The target is a MoaD/ThiS family protein from Chitinophagaceae, a member of a group of small sulfur carriers. Its site combines a nonpolar strand surface, a loop bearing adjacent lysines, and a C-terminal tail that runs through proline, phenylalanine and serine to a pair of glycines.

Target sequence: MITVLFFGKLAEIAGAKAELQAVASTDELLEQLRLQYPALAAEKYIVAVDKKTITGNTSLTDHCTVALLPPFSGG

The binder is an antibody Fv that starts as: VH: QVQLVQSGAEVKKPGASVKVSCKASGYTFTDYYMHWVRQAPGQGLEWMGYIDPEDGETKYNEKFKGKATMTSDTSASTAYMELSSLRSDDTAVYYCARGGRFGYDALDYWGQGTTVTVSS VL: DIVMTQSPSTLSASVGDRVTITCKASQSVAWLLAWYQQKPGKAPKLLISDADDLQSGVPSRFSGSGSGTEFTLTISSLQPDDFATYFCQQYMSETFTFGQGTKLEIK

Co-folded model of the target and the binder:
């Protein structure tokens, strides 16, 4: 299972937390999240894996935590 | 080595303005936000805002809107903060500090501080 | 704004003591909490980011812990170089806020 945390206005869409079956990458995870929460497709966010911000498709391990954070102003 | 070097101390009269500079070196200037932090004499730290040097976008602490104006010059790798309509309670040390892009990072490198003294 | 409250405001301790400084947030900041050290006349220095990540070059006697609303900075065996003022700071909100500071003094 992968834990997904949502912050700010993203939590208004998806709630504060979700548990998903493990997938191999952040691209796969984000695709599943957009299917489950279609309103996320219209949102910008920063992704962190185990508290570390990522910029591209990143491998995921079982039991990791992925956070979606709204960008600050100007981004 | 990352380094932030600020302009020297300033003594100003009430009603004047001051522009503090912060020259960055040792990293790609546009890859990081530049923050400004104030410390009044004997007091704690107070966040004033940031600028994204890539596009010039700013975010101000509401307390300092209309008082502070943050700009940058990417060709000189320098951030600026101008304080207008100075009052005696603007007397403080003003720091620049580097933060990560998109804002979810701590302030990892700080300038040496610029003392601004406002007295009649 | 998220209010950061440190305790104690002043702490007197001897070289070799274990000291703990606490920081409470008025709402959750997750792990997005930093600790800074400031000596008189000097700029603040980042010690710990993301609640528990020790910065490069910071002695291992410093450690951070906590999440959500309650955080601690611990110095396991106080050294003369550690007498300074310590600040916590949250970066969960776009408006950054600092704790009021804790002055660590020699006993």
């Amino acid at each position: 299972m992968i834990t997904v945390l949502f912050f700010g206005k993203l939590a208004e869409i998806a709630g504060a937390k979700a548990e998903l079956q493990a997938v191999a990458s952040t691209d796969e995870l984000l695709e599943q999240l957009r299917l489950q929460y279609p309103a996320l497709a219209a949102e910008k966010y920063i992704v962190a894996v185990d508290k570390k911000t990522i910029t591209g498709n990143t491998s995921l391990t079982d039991h990791c935590t992925v956070a979606l954070l709204p960008p600050f102003s100007g981004g | 080595q990352v380094q932030l070097v600020q302009s020297g101390a300033e003594v100003k009269k009430p009603g004047a303005s001051v522009k503090v500079s912060c020259k960055a070196s040792g990293y790609t200037f546009t890859d990081y936000y530049m923050h400004w932090v104030r410390q009044a004499p004997g007091q704690g730290l107070e966040w004033m805002g940031y600028i994204d040097p890539e596009d010039g976008e700013t975010k101000y602490n509401e307390k300092f809107k209309g008082k502070a104006t943050m700009t940058s010059d990417t060709s000189a790798s320098t951030a600026y903060m101008e304080l207008s309509s100075l009052r005696s309670d603007d007397t403080a040390v003003y720091y620049c500090a580097r933060g990560g892009r998109f804002g979810y990072d701590a302030l990892d490198y700080w300038g040496q501080g610029t003392t601004v003294t406002v007295s009649s | 704004d998220i209010v950061m409250t440190q305790s104690p405001s002043t702490l007197s301790a001897s070289v070799g003591d274990r000291v703990t400084i606490t920081c409470k947030a008025s709402q959750s900041v997750a792990w997005l909490l930093a600790w800074y050290q400031q000596k008189p006349g000097k700029a603040p220095k980042l010690l710990i980011s993301d609640a528990d990540d020790l910065q490069s070059g910071v002695p291992s006697r410093f450690s951070g812990s906590g999440s959500g609303t309650e955080f601690t900075l611990t110095i396991s065996s106080l050294q003369p170089d550690d007498f300074a003022t310590y600040f916590c700071q949250q970066y969960m909100s776009e408006t950054f806020t600092f704790g009021q500071g804790t002055k660590l003094e020699i006993k």

Binder residues carry the prefix H: or L: for the heavy or light chain, and target residues have no prefix. Numbering is sequential along each chain and follows no antibody scheme. All structures and binding effects described here are predicted by computation, and none is measured.

The first variant carries H:Tyr104Leu in CDR-H3. The tyrosine lies against Ile46, Leu69, Pro70 and Phe72 and hydrogen-bonds to the Pro70 backbone. Predicted affinity is far lower, and the parent sequence stands. No reliable model of the complex emerges, but leucine lacks both the broad ring and the hydroxyl, and plausibly cannot span strands and tail.

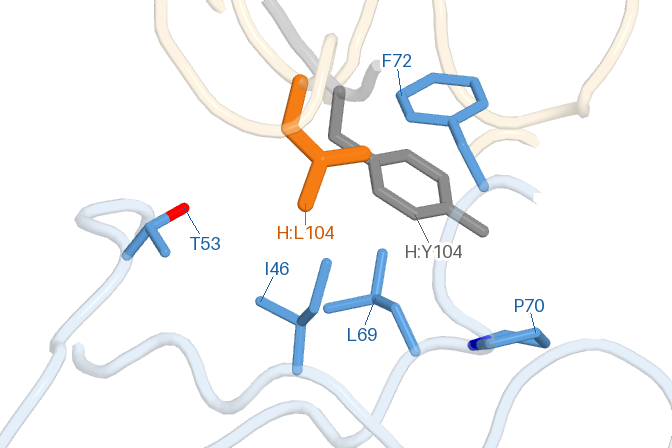
H:Tyr104Leu beside Ile46, Leu69, Pro70 and Phe72, with the old side chain gray, the new one orange and target residues blue. Dashes in these pictures mark polar contacts in a single prediction; the discussion ignores those that don't recur across predictions.

In CDR-L3, L:Glu94Arg replaces a glutamate that touches Phe72 and hydrogen-bonds to the backbone and side chain of Ser73. The calculation disfavors the variant and leaves its placement uncertain. A carboxylate can accept hydrogen bonds from both parts of a serine, a role that arginine presumably cannot fill.

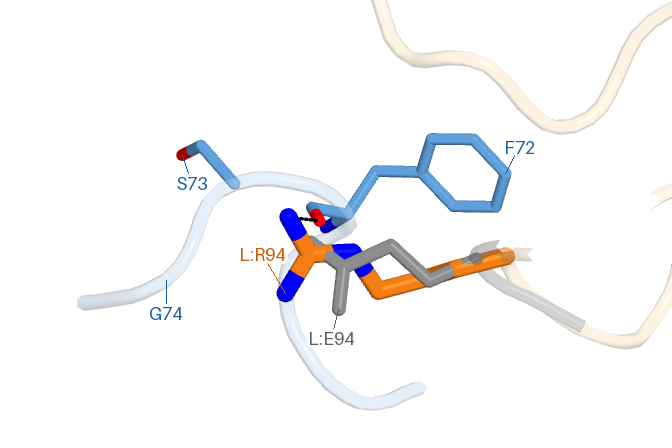
L:Glu94Arg with Phe72, Ser73 and Gly74.

L:Asp50Asn alters a CDR-L2 aspartate that only grazes Lys51 and Lys52. Predicted affinity is higher, and the variant becomes the parent sequence. The asparagine hydrogen-bonds to Lys51 through its own backbone, while its side chain bonds to the lysine's backbone. An amide can donate a hydrogen bond as well as accept one, which may be worth more here than a loosely placed negative charge.

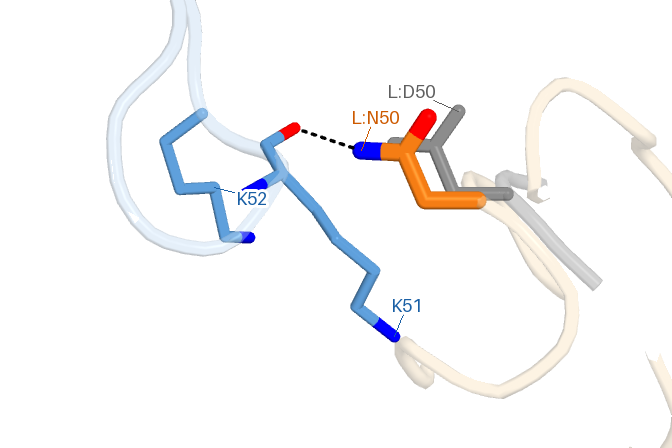
L:Asp50Asn next to Lys51 and Lys52.

The next variant combines L:Trp31Glu and L:Phe96Leu. The CDR-L1 tryptophan covers Phe7, Lys51 and Ala67, and the CDR-L3 phenylalanine meets Phe72. The pair is predicted to be damaging. The Fv docks differently, with L:Glu31 bonded to the Ala16 backbone and L:Leu96 lacking a steady partner. Losing aromatic surface at both places probably undermines the original arrangement.

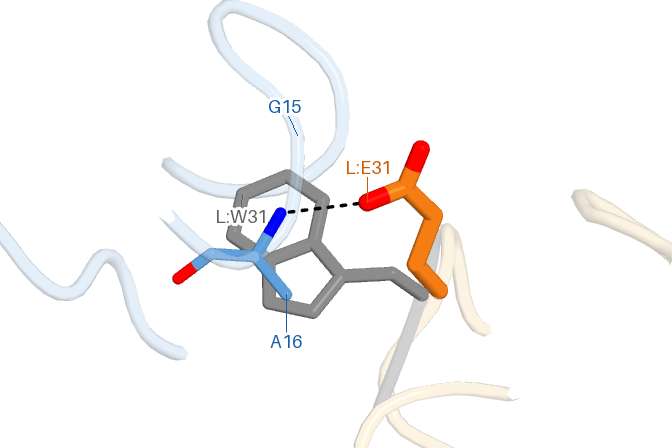
L:Trp31Glu near Gly15 and Ala16, with the parent binder superimposed on the variant's pose.

H:Tyr50Phe and H:Tyr104Ile change two tyrosines. The first, in CDR-H2, contacts Phe72 and Gly74 and bonds to the Gly74 backbone; the second reaches from Ile46 and Leu69 to Pro70 and Phe72. This variant is strongly disfavored by the calculation and has no well-defined bound structure. Both hydroxyls are gone, along with one ring, and their costs cannot be separated.

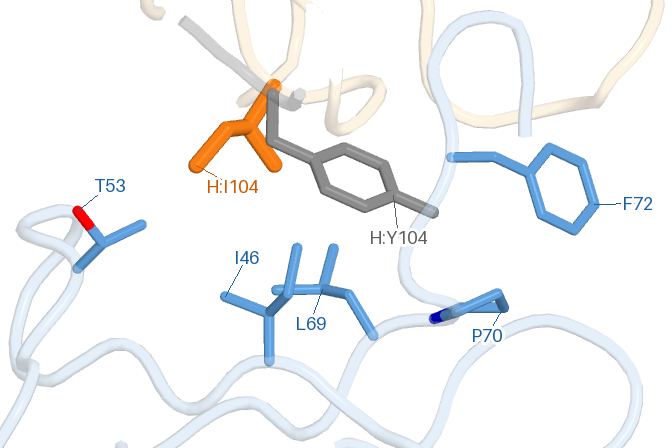
H:Tyr104Ile among Ile46, Leu69, Pro70 and Phe72.

H:Phe102Ile replaces a CDR-H3 ring resting on Ile46 and Thr55, while the accompanying L:Asp52Arg replaces the CDR-L2 salt-bridge partner of Lys51. Predicted affinity is much lower, and the new contacts cannot be assigned. Repulsion between arginine and Lys51 is a reasonable suspicion, although the isoleucine may also contribute.

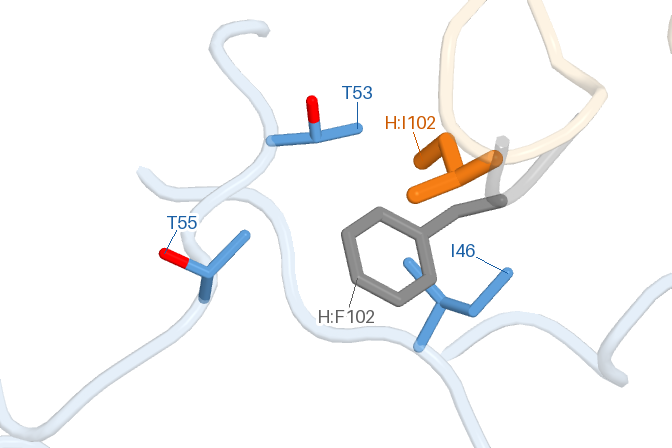
H:Phe102Ile with Ile46, Thr53 and Thr55.

H:Phe102Ser changes that same ring on Ile46 and Thr55, now together with H:Asp52Lys at a CDR-H2 position with no persistent target contact. The calculation strongly favors this variant, and both replacements enter the parent sequence. The serine sits against Ile46 and Thr53, and the lysine still has no steady partner on the target. Elsewhere, H:Tyr33 now meets Phe72, H:Lys59 meets Gly74, and the framework residue H:Lys65 bonds to the Gly75 backbone, while L:Glu94 gives up its packing against Ser73. A smaller side chain may let the heavy chain settle along the tail, and added positive charge may suit the terminal carboxylate, but neither replacement can be credited alone.

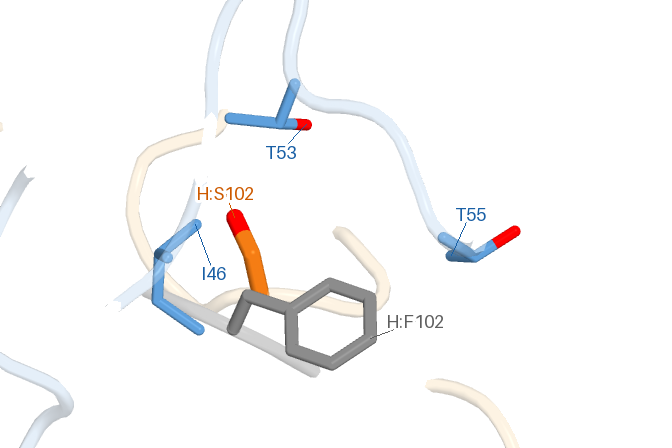
H:Phe102Ser with Ile46, Thr53 and Thr55.

H:Tyr104Gly and L:Met92Gly act on the tyrosine bonded to Pro70 and on a CDR-L3 methionine that touches Phe7. Together they are predicted to be severely damaging. The complex is poorly defined, probably because glycine leaves nonpolar target surface uncovered and makes both loops more flexible.

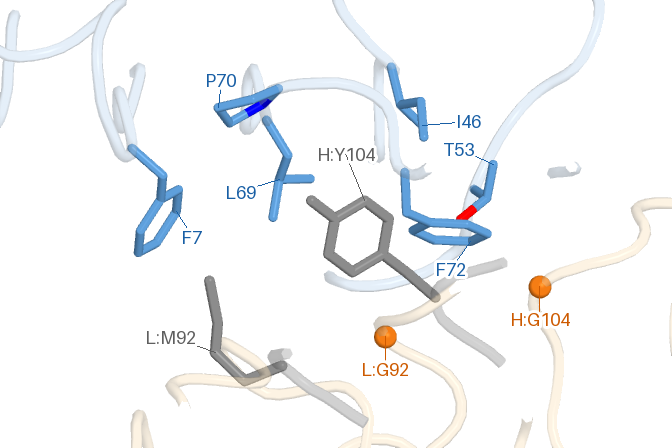
H:Tyr104Gly and L:Met92Gly with Phe7, Ile46, Leu69, Pro70 and Phe72.

H:Tyr33Gly is a single replacement of the CDR-H1 tyrosine that now lies against Phe72. Predicted affinity is far lower, with no dependable docking. The ring appears to be an important part of the enclosure around Phe72, though glycine could also loosen the loop.

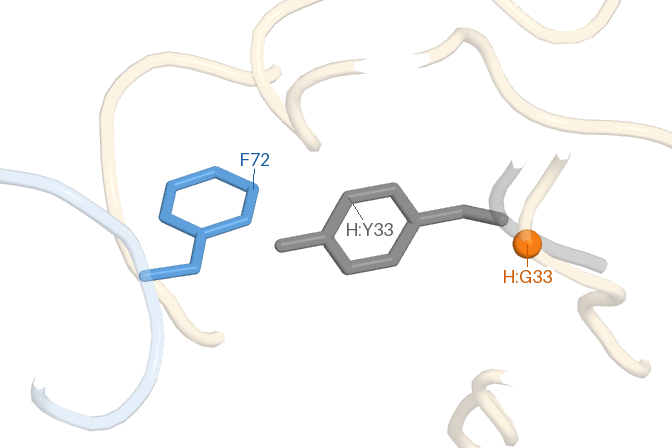
H:Tyr33Gly beside Phe72.

Within CDR-H2, H:Tyr50Val is paired with H:Glu57Ser. The tyrosine touches Phe72, and the glutamate lies along Ser73 and Gly74. The pair is heavily disfavored by the calculation. Valine still reaches Phe72, but serine hardly meets Gly74. The bonds from H:Lys65 to Gly75 and from L:Glu94 to Gly74 disappear, as does the contact of L:Trp31 with Phe7. New packing of L:Met92 on Leu69 and L:Glu94 on Ser73 apparently fails to make up for this wider disturbance.

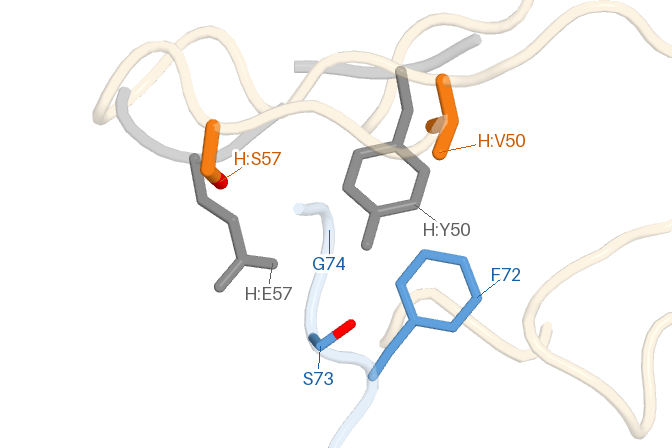
H:Tyr50Val and H:Glu57Ser with Phe72, Ser73 and Gly74.

H:Tyr33Ser and L:Phe96Met replace rings that contact Phe72 from different chains. For this variant, predicted affinity is much lower. Neither new residue holds a steady contact, the binder shifts, and H:Thr58, H:Lys59 and H:Lys65 lose their hold on the terminal glycines. This suggests that enclosing Phe72 also helps position the tail beyond it.

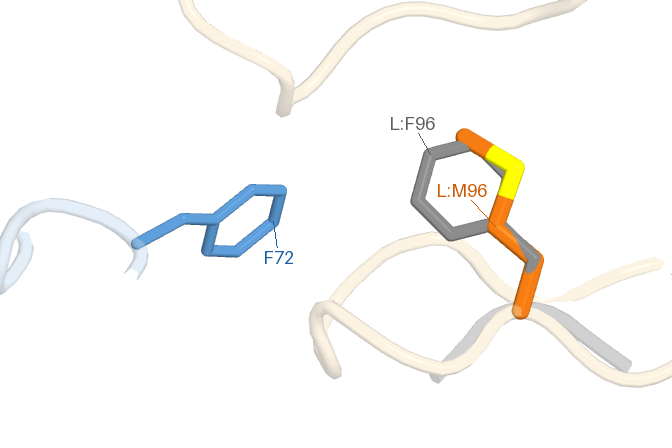
L:Phe96Met beside Phe72.

Another variant joins H:Tyr104Leu to L:Trp31Phe. The tyrosine contacts Ile46, Leu69, Pro70 and Phe72; the tryptophan covers Phe7, Lys51 and Ala67 and bonds to the Lys51 backbone. The combination is predicted to be very damaging and yields no trustworthy structure. Since the leucine was costly by itself in the starting design, little can be learned here about the phenylalanine.

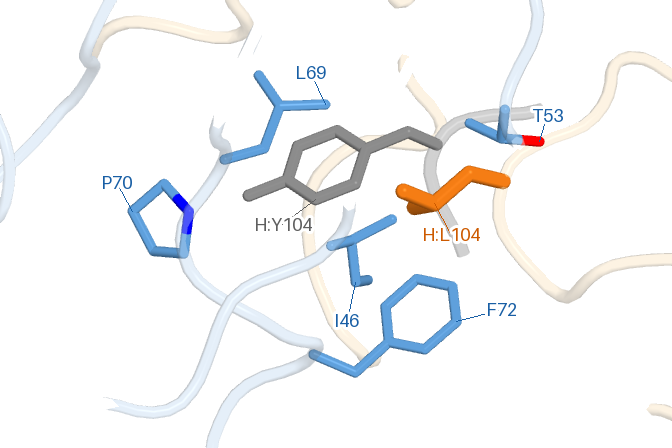
H:Tyr104Leu among Ile46, Leu69, Pro70 and Phe72.

H:Glu57Val changes only the glutamate lying along Ser73 and Gly74. It is predicted to be advantageous and is carried into the parent sequence. Valine merely brushes those two residues, so the contacts do not explain the gain. One possibility is that it helps to remove a negative charge near the target's C-terminus.

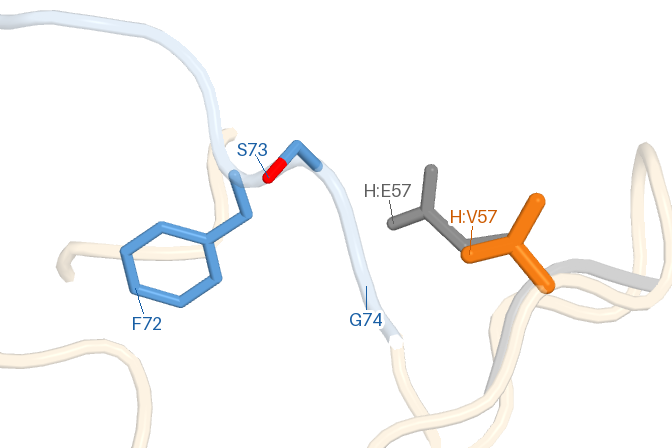
H:Glu57Val with Phe72, Ser73 and Gly74.

H:Tyr104Met puts a flexible, nonpolar side chain where tyrosine meets Ile46, Leu69, Pro70 and Phe72. The calculation strongly disfavors it and finds no convincing placement. As with leucine, hydrophobic character alone seems insufficient at this position.

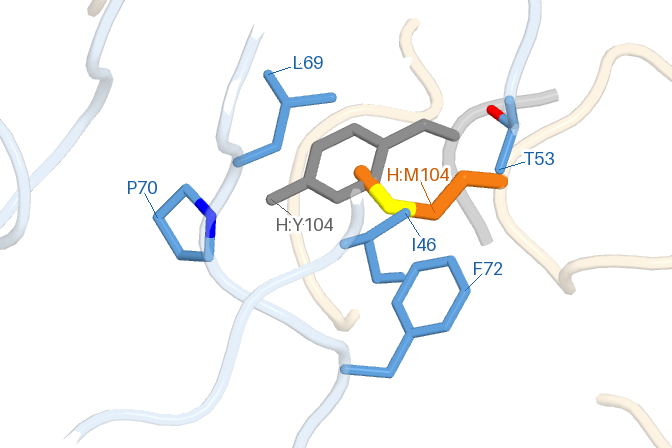
H:Tyr104Met among Ile46, Leu69, Pro70 and Phe72.

L:Trp31Phe now appears by itself, replacing the indole that spans Phe7, Lys51 and Ala67 and bonds to the Lys51 backbone. Predicted affinity is far lower. Phenylalanine keeps only the packing against Lys51, and the backbone of L:Asn50 also loses its bond to that lysine. The position probably needs the reach and the NH donor of tryptophan, neither of which a phenyl ring supplies.

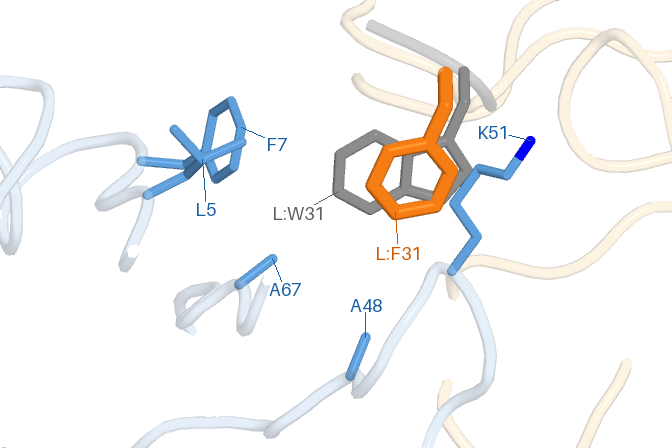
L:Trp31Phe with Leu5, Phe7, Ala48, Lys51 and Ala67.

With H:Tyr104Arg, a long hydrogen-bond donor replaces the tyrosine that bonds to Pro70 and touches Ile46, Leu69 and Phe72. The replacement is predicted to be highly damaging. Arginine retains the Pro70 bond and the contacts with Leu69 and Phe72, but no longer packs against Ile46 or Pro70. H:Tyr33 and H:Ser102 lose their packing too, although L:Trp31 gains Ala48 and L:Met92 gains Leu69. The hydrogen bond, it seems, is not enough without the shape of the ring.

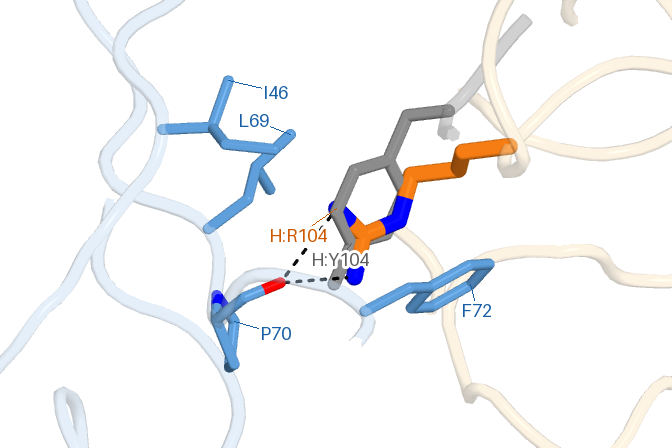
H:Tyr104Arg among Ile46, Leu69, Pro70 and Phe72.

H:Arg101Glu and H:Tyr104Gly both fall in CDR-H3, where the arginine just skims Thr55 and the tyrosine links strands and tail. Predicted affinity is much lower, and the bound geometry is unresolved. Given the other variants at H:Tyr104, its loss could account for this, leaving the effect of the charge reversal unknown.

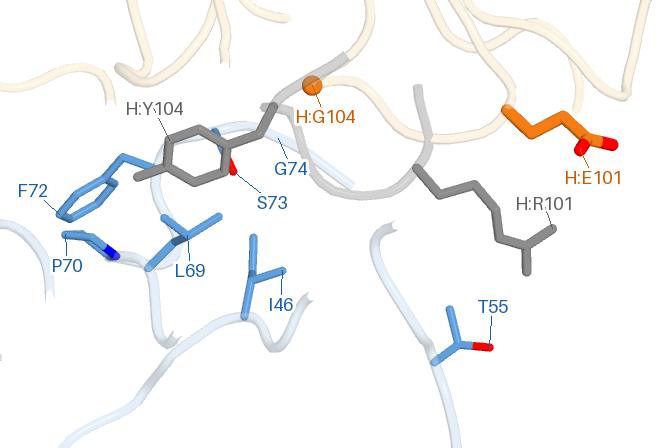
H:Arg101Glu and H:Tyr104Gly with Ile46, Thr55, Leu69, Pro70 and Phe72.

H:Tyr33Thr and L:Asn50Arg replace a ring against Phe72 and the asparagine bonded to Lys51. The variant is disfavored by the calculation. Threonine makes no lasting contact. Arginine lies against Lys51 and Lys52, bringing its positive charge close to the latter, and the salt bridge from L:Asp53 to Lys52 is lost. Both repulsion and reduced packing may contribute.

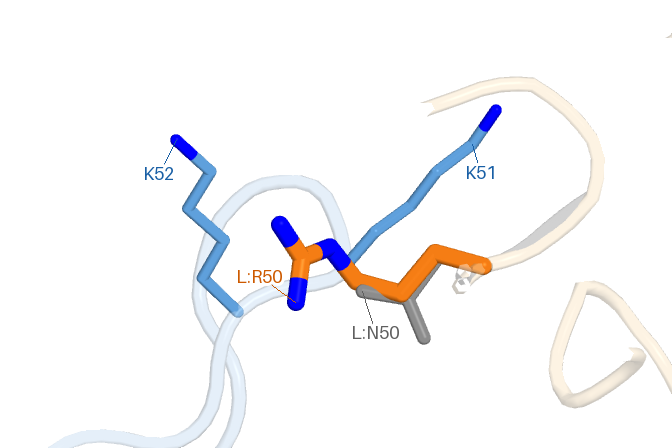
L:Asn50Arg next to Lys51 and Lys52.

The best design overall carries H:Asp52Lys, H:Glu57Val, H:Phe102Ser and L:Asp50Asn. Its predicted affinity is far higher than that of the starting design, and its interface is modelled with confidence.

Final sequence: VH: QVQLVQSGAEVKKPGASVKVSCKASGYTFTDYYMHWVRQAPGQGLEWMGYIKPEDGVTKYNEKFKGKATMTSDTSASTAYMELSSLRSDDTAVYYCARGGRSGYDALDYWGQGTTVTVSS VL: DIVMTQSPSTLSASVGDRVTITCKASQSVAWLLAWYQQKPGKAPKLLISNADDLQSGVPSRFSGSGSGTEFTLTISSLQPDDFATYFCQQYMSETFTFGQGTKLEIK

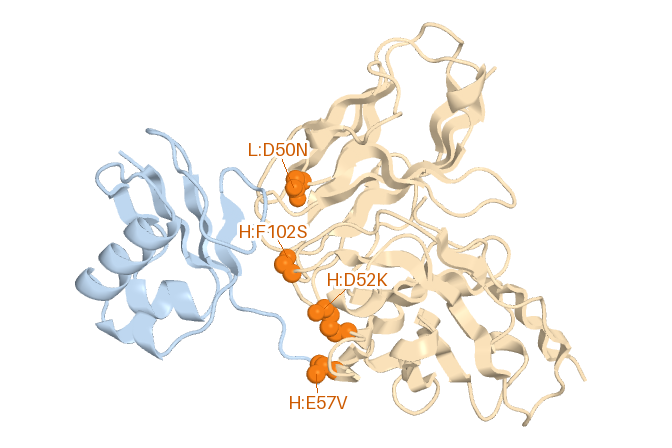
The final complex, with the target pale blue, the binder pale orange and side chains that differ from the start as orange spheres.

Against this target, the predictions favor an interface built on aromatic side chains that also make hydrogen bonds. H:Tyr104 covers Ile46, Leu69, Pro70 and Phe72 while bonding to the Pro70 backbone, and L:Trp31 covers Phe7 and Ala67 while bonding to the Lys51 backbone. H:Tyr33, H:Tyr50 and L:Phe96 gather around Phe72, though of these only H:Tyr33 is tested alone.

Around this core, the calculation favors a neutral amide at L:Asn50 and retains the acids L:Asp52 and L:Asp53 opposite Lys51 and Lys52. The tail is held by L:Glu94 at Ser73 and Gly74, and by H:Thr58, H:Lys59 and H:Lys65 at the glycines. A less acidic CDR-H2 appears suitable, with H:Val57 favored alone and H:Lys52 favored together with the small H:Ser102. The predictions argue against trading the core aromatics for smaller or nonaromatic residues, and against placing arginine opposite the lysine loop or at L:Glu94.